# A minibinder against a bacterial dCMP deaminase

The target is a dCMP deaminase family protein from a Neisseriaceae bacterium. Its binding site comprises a strand near the C terminus, the N-terminal helix, a second helix and nearby loops.

Target sequence: MEYQQKWDQRLLDMAQFVSGWSKDPSTQVGAVIVDEDNRIVSVGYNGFAKKVKDCKNRLNNRDIKYKMIVHGEINAILFANKSTKGCTLYTYPFMPCSNCAPIIINSGIKRVVSYLDNNPRWTESFKLSTEQFSEAEVELILVERKKS

The starting binder has 68 residues: SKKERDEKALKRAVEIFEELKKQGYKEIVINPYGLDDDEPNFHAKVSTKEDVTLEEFKKRFREFLAKN

This is the structural model for those sequences.
Amino acid sequence: MEYQQKWDQRLLDMAQFVSGWSKDPSTQVGAVIVDEDNRIVSVGYNGFAKKVKDCKNRLNNRDIKYKMIVHGEINAILFANKSTKGCTLYTYPFMPCSNCAPIIINSGIKRVVSYLDNNPRWTESFKLSTEQFSEAEVELILVERKKS
Amino acid sequence: SKKERDEKALKRAVEIFEELKKQGYKEIVINPYGLDDDEPNFHAKVSTKEDVTLEEFKKRFREFLAKN
């Protein structure tokens, strides 16, 4: 148990590092997928699709950005070079939204690890994600953020 | 001392449990990482399937502490 908890913290740190690659001016999301031996299967961050121009006027227009952005966890699944069945997904800075949860479930991911977050804008979405993960038997782990 | 470590860990685990219940989570299992460190990390497994009471949570957490 403590062995995996050490790896969970390390891989959340990696997801945080990956999130810094995102050009999103407001929310930078990083994702890391590992197999049962904690070997990296893929990484992803939120951004526009490959070859789609991610210029500032699109990124700074919320209506456009919201419609064109691909979530980091979805990119990690799509960019995996092997099956994500039985894998663990790490996301930063918070858990997957309710629209991403069914895709994560159908990818065969069994375990999702994220930081505990109390952002009120995301509360209903996180509730719906948790319900879907619970019903699909996808384990959800929320890690306390270190504040000091 | 182990007693002081365990009381500090339980106090923090209860705080996290109460916050998670407020957010709407029902089943909550907390496993601290690095119990012997100055600041243990707390990892919470959460779901909506089983509604766990504070009393039951404390019992399970104390059982964990006894093994560690």

Strand 2 of the binder pairs with the target strand, with backbone hydrogen bonds joining binder F42, A44 and V46 to target E144, L142 and L140, respectively. All structures and binding outcomes here come from computation, not from experiment. Each mutant is made from, and compared with, the reference: the best design so far, initially the starting binder.

## Strand 2

F42K replaces a phenylalanine that both pairs with and rests against target E144. The mutation likely makes the binder far looser than the reference. No reliable bound arrangement emerges. Lysine can make the same backbone bonds, so the ring itself probably matters, perhaps by holding the strand in place.

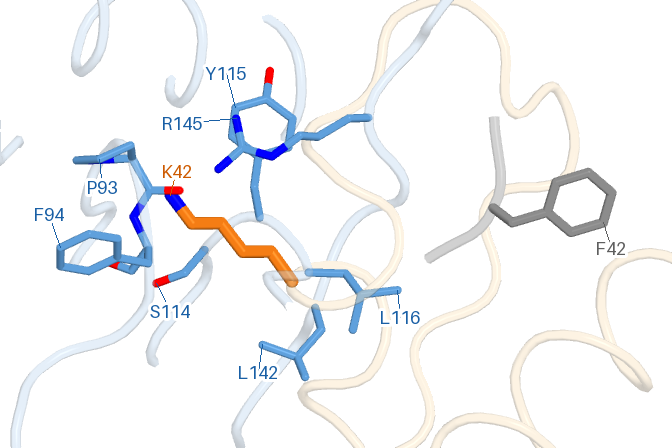
F42K overlaid on the reference pose, with the old side chain gray, the new one orange, and target residues including Y115, L116 and L142 blue. Dashes in these pictures mark polar contacts in a single prediction; the text counts only contacts that most of the models share.

S47I alters a serine that only grazes target T130 and S134. Versus the reference, this mutant is probably a much weaker binder. It cannot be placed on the target with confidence; a bulky, branched side chain may not fit at this end of the strand.

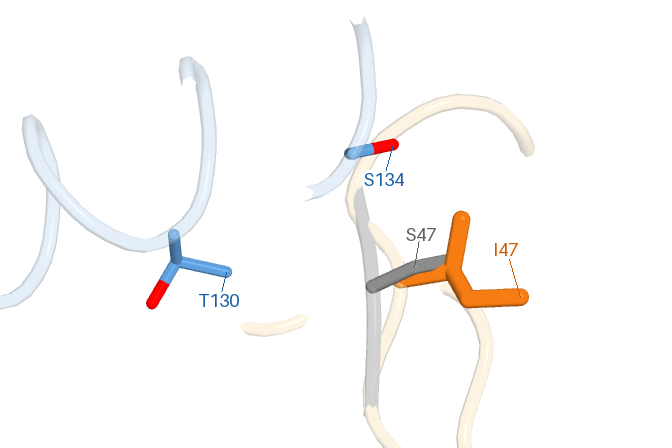
S47I beside target T130 and S134.

H43F changes a histidine lying against target Q5 and V143. It is predicted to enhance affinity, and the mutant becomes the reference. Phenylalanine keeps both contacts and adds target D8 and I141. Its larger, nonpolar ring seems better suited to the space between the target's N-terminal helix and the hydrophobic side chains of its strand.

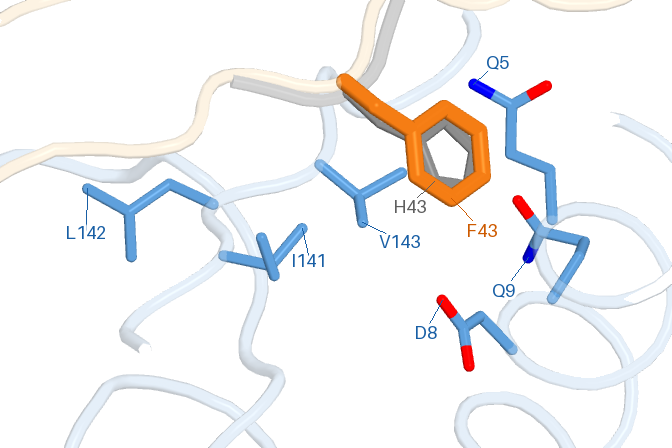
H43F among target Q5, D8, I141 and V143.

## Helix 1 and the sheet

Q23R lengthens a helix 1 residue that touches target N118. Predicted affinity stays about level, and the mutation is not kept. Arginine instead contacts target L116 and hydrogen-bonds to the backbone of D117, apparently an even trade.

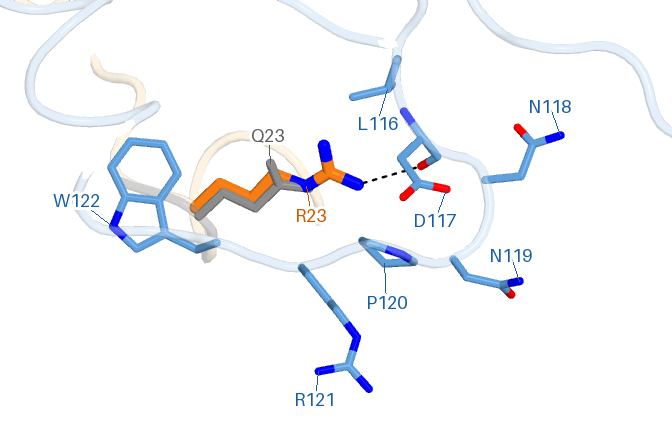
Q23R beside the target segment from L116 to W122.

A44V enlarges the strand 2 alanine whose backbone pairs with target L142. The mutant is expected to bind far less readily. Valine keeps the pairing and packs against L142, while binder I16 and N41 gain contacts with target E144 and K146. However, binder L20, Y25 and T48 lose interactions with target L116, L142 and S134, respectively. The added bulk probably disturbs the fit of the surrounding interface.

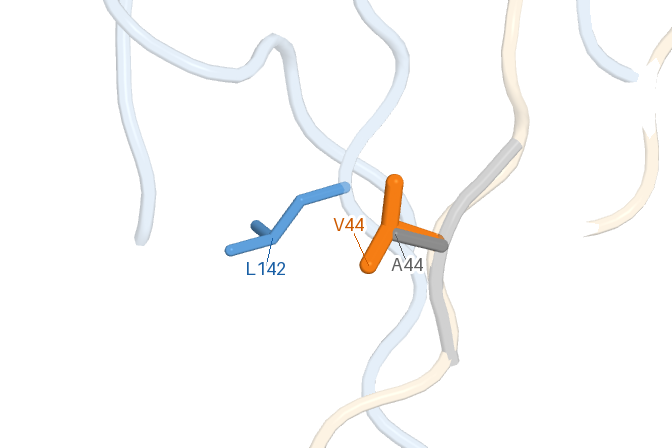
A44V opposite target L142.

P32E replaces a strand 1 proline that scarcely reaches target Q5. It likely makes the binder much looser. Glutamate finds no stable partner, and hydrogen bonds from binder N31 to target Q5 and from binder T48 to target S134 disappear. Proline may serve mainly to shape the backbone that positions other residues.

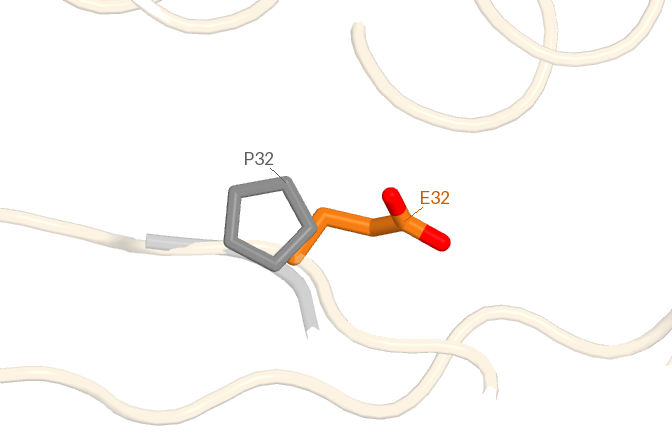
P32E, with no target residue near enough to be drawn.

F43Y adds a hydroxyl to the ring that contacts target Q5, D8, I141 and V143. This mutant is probably far weaker than the reference. Tyrosine retains those contacts and hydrogen-bonds to the backbone of target Q5, so the contacts alone do not explain the result. Accommodating a polar group here may cost more than the bond repays.

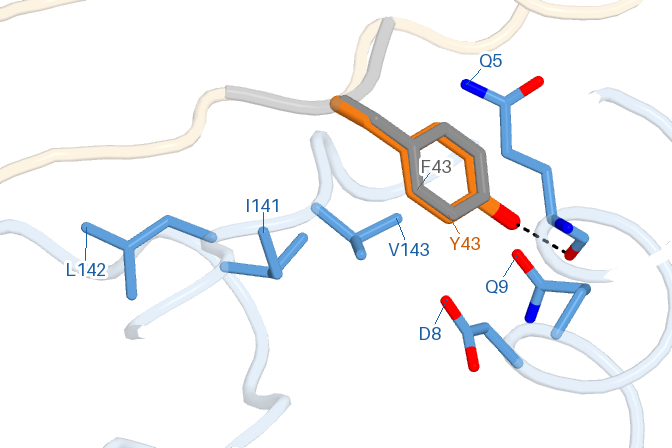
F43Y among target Q5, D8, I141 and V143.

F42L exchanges the ring against target E144 for an aliphatic side chain. It is predicted to reduce affinity sharply, and yields no dependable complex. Together with F42K, this suggests that position 42 needs the size or flat shape of phenylalanine, and that hydrophobicity alone is insufficient.

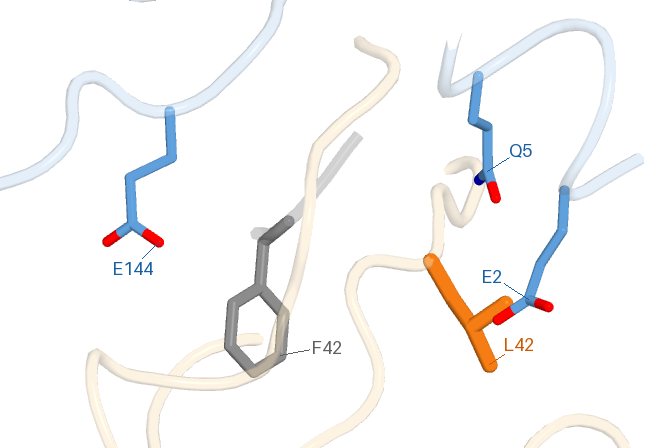
F42L overlaid on the reference pose, with target E2, Q5 and E144.

## The loops flanking strand 2

E39L changes a loop glutamate in marginal contact with target K146. Computed affinity falls steeply, and the binder's placement becomes uncertain. So slight a contact hardly explains this, although glutamate might support the loop's shape or attract the lysine from a distance.

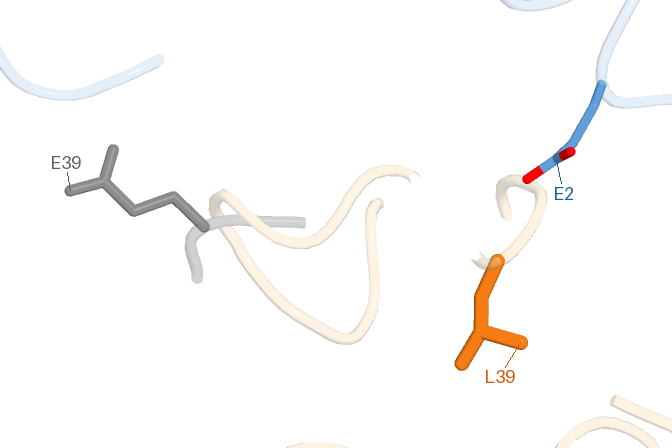
E39L overlaid on the reference pose, with target E2.

T48Y lies in the loop after strand 2. In the reference, threonine rests on target E131 and hydrogen-bonds to target S134 through both backbone and side chain. The mutant is expected to bind much less readily. Tyrosine spreads over target K127, T130 and E131 and keeps the backbone bond, but loses the side-chain bond to S134. Broader packing apparently cannot replace threonine's close polar fit.

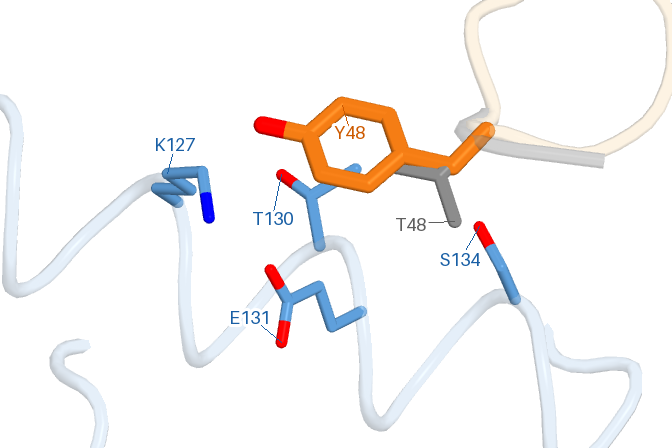
T48Y beside target K127, T130, E131 and S134.

T48E puts a negative charge where threonine meets target E131 and S134. It likely makes the binder far looser. No convincing binding mode is found, plausibly because glutamate is too long to mimic threonine and is repelled by target E131.

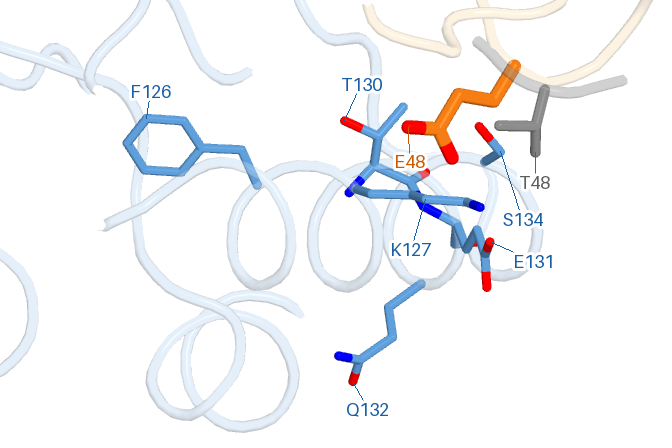
T48E overlaid on the reference pose, near target T130, E131 and S134.

T48D presents a shorter acid to the same target residues, E131 and S134. This mutant is probably a much weaker binder than the reference. Aspartate hydrogen-bonds to S134, but the backbone bond is gone, its charge lies close to that of E131, and the binder shifts. The substitutions at position 48 together suggest a need for a small, neutral hydrogen-bonding residue.

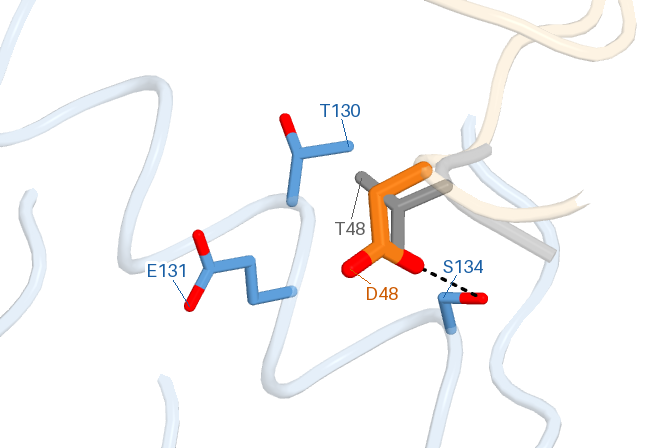
T48D beside target T130, E131 and S134.

## Side chains around the target strand

F43R substitutes a positive side chain for the ring touching target Q5, D8, I141 and V143. It is predicted to reduce affinity greatly. Arginine forms a salt bridge with target D8 but approaches the positive target R111, and binder N31 loses its hold on target M1 and Q5. As with histidine and tyrosine, a more polar group appears to suit this space less well than phenylalanine.

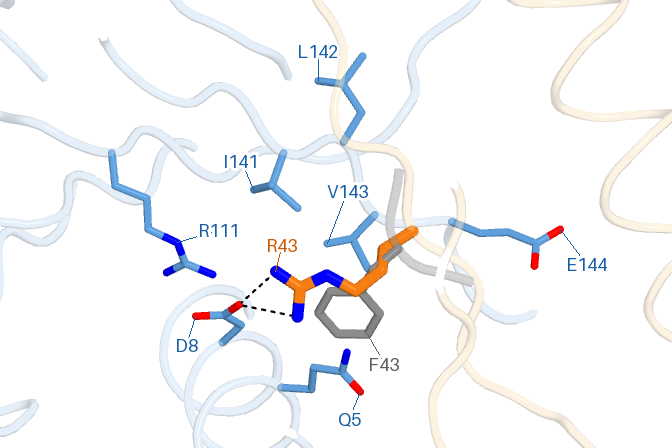
F43R among target Q5, D8, R111, I141 and V143.

V46K replaces a strand 2 valine that pairs with target L140 and nestles against L140 and L142. Modelled affinity falls a long way. The complex is no longer reliably predicted, probably because the two leucines offer nothing to compensate a charge placed against them.

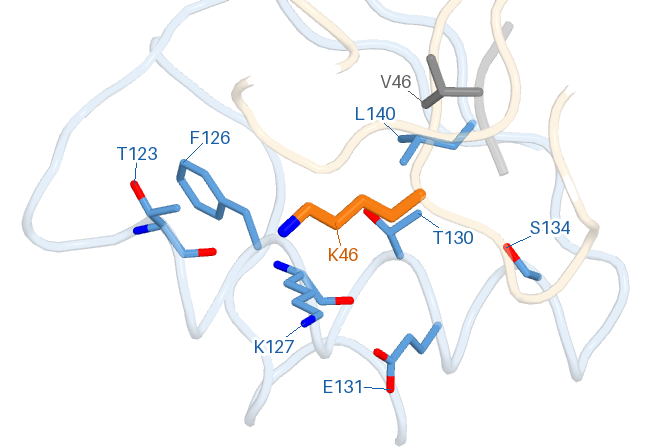
V46K overlaid on the reference pose, near target F126, T130, S134 and L140.

I16T makes a helix 1 residue smaller and more polar; the isoleucine only brushes target L116 and E144. The mutant is expected to bind far less readily. Threonine gains a hydrogen bond to target E144, so target contacts do not account for the decline. Isoleucine may help pack the binder's helix against its own sheet.

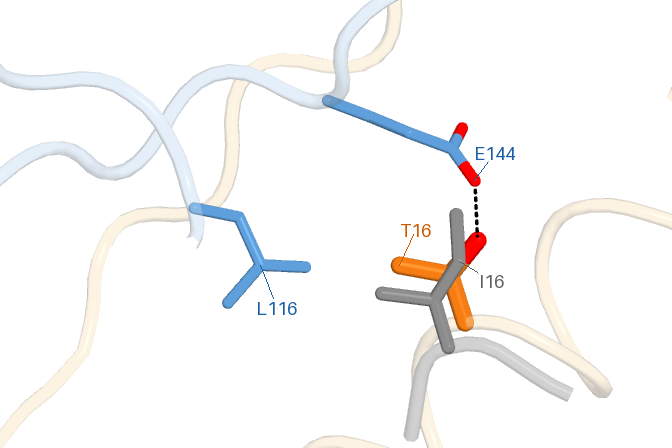
I16T near target L116 and E144.

K45A truncates a strand 2 lysine that lies along target E139 and I141 and forms a salt bridge with E139. It likely makes the binder looser, though less drastically than V46K. Alanine hardly reaches either residue, which suggests that lysine contributes through its charge, its long aliphatic stem or both.

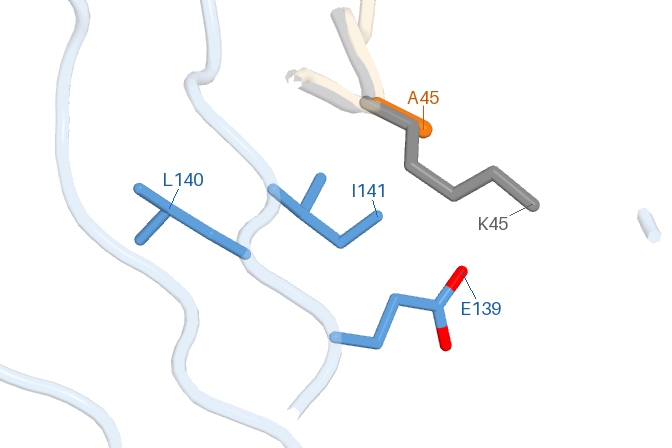
K45A opposite target E139, L140 and I141.

## The rim of the site

N41T changes an asparagine at the start of strand 2 that hydrogen-bonds to target Q9 and leans on target K146. This mutant is probably the stronger binder, and H43F+N41T becomes the reference. The roles reverse: threonine packs against Q9 and hydrogen-bonds to K146. The backbone of binder F42 also gains a hydrogen bond to target E144. Threonine favors strand conformations and may steady this end of the pairing.

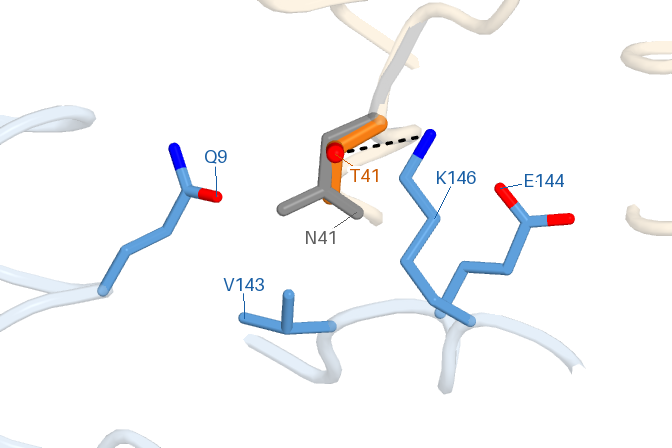
N41T among target Q9, V143, E144 and K146.

E19L replaces a helix 1 glutamate that just reaches target N118. It is predicted to leave affinity roughly unchanged, and is not carried forward. Leucine contacts target L116 and N118, and binder Q23 gains a hydrogen bond to the backbone of target D117. As with Q23R, new contacts on this target loop seem to bring little net benefit.

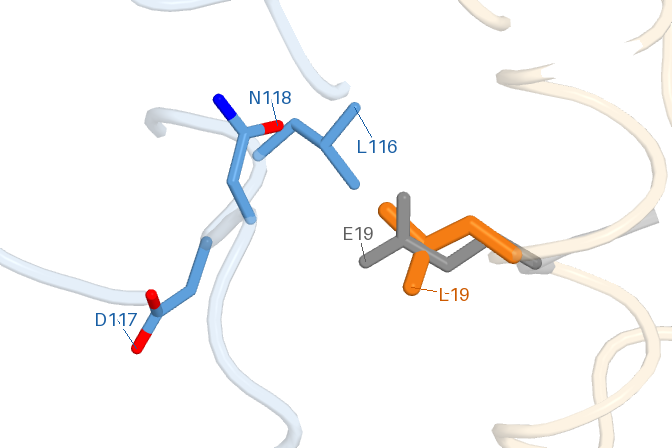
E19L beside target L116, D117 and N118.

## The whole interface

The best design is H43F+N41T. Its interface is modelled with confidence, and it is predicted to bind far better than the starting binder.

Its sequence is: SKKERDEKALKRAVEIFEELKKQGYKEIVINPYGLDDDEPTFFAKVSTKEDVTLEEFKKRFREFLAKN

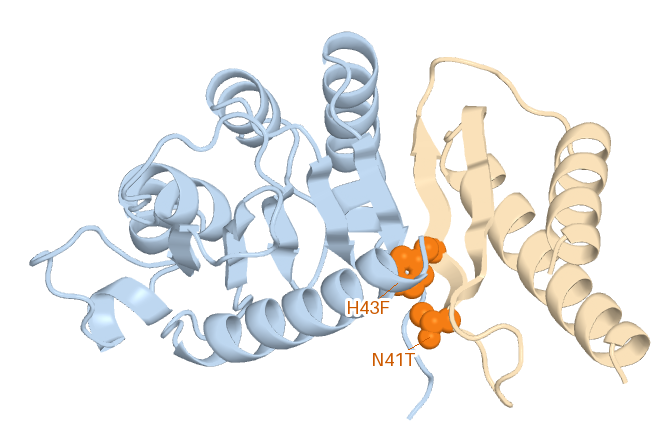
The final complex, with the target pale blue, the binder pale orange, and the H43F+N41T side chains as orange spheres.

The predictions favor a binder that pairs positions 42, 44 and 46 with target E144, L142 and L140. Among the residues tried, that strand does best with phenylalanine at 42, a small alanine at 44 and a nonpolar valine at 46. On its other face, the predictions favor threonine at 41 between target Q9 and K146, a nonpolar ring at 43 against target I141 and V143, and lysine at 45 opposite target E139. Just beyond it, a small, neutral threonine at 48 supplies hydrogen bonds to target S134.

They disfavor charge at binder positions 42, 43, 46 and 48, a hydroxyl on the ring at 43, and extra bulk at 44, 47 and 48, even when the change adds a contact. They also favor keeping binder I16, P32 and E39, whose side chains make little contact with the target but may maintain the shape that fits it.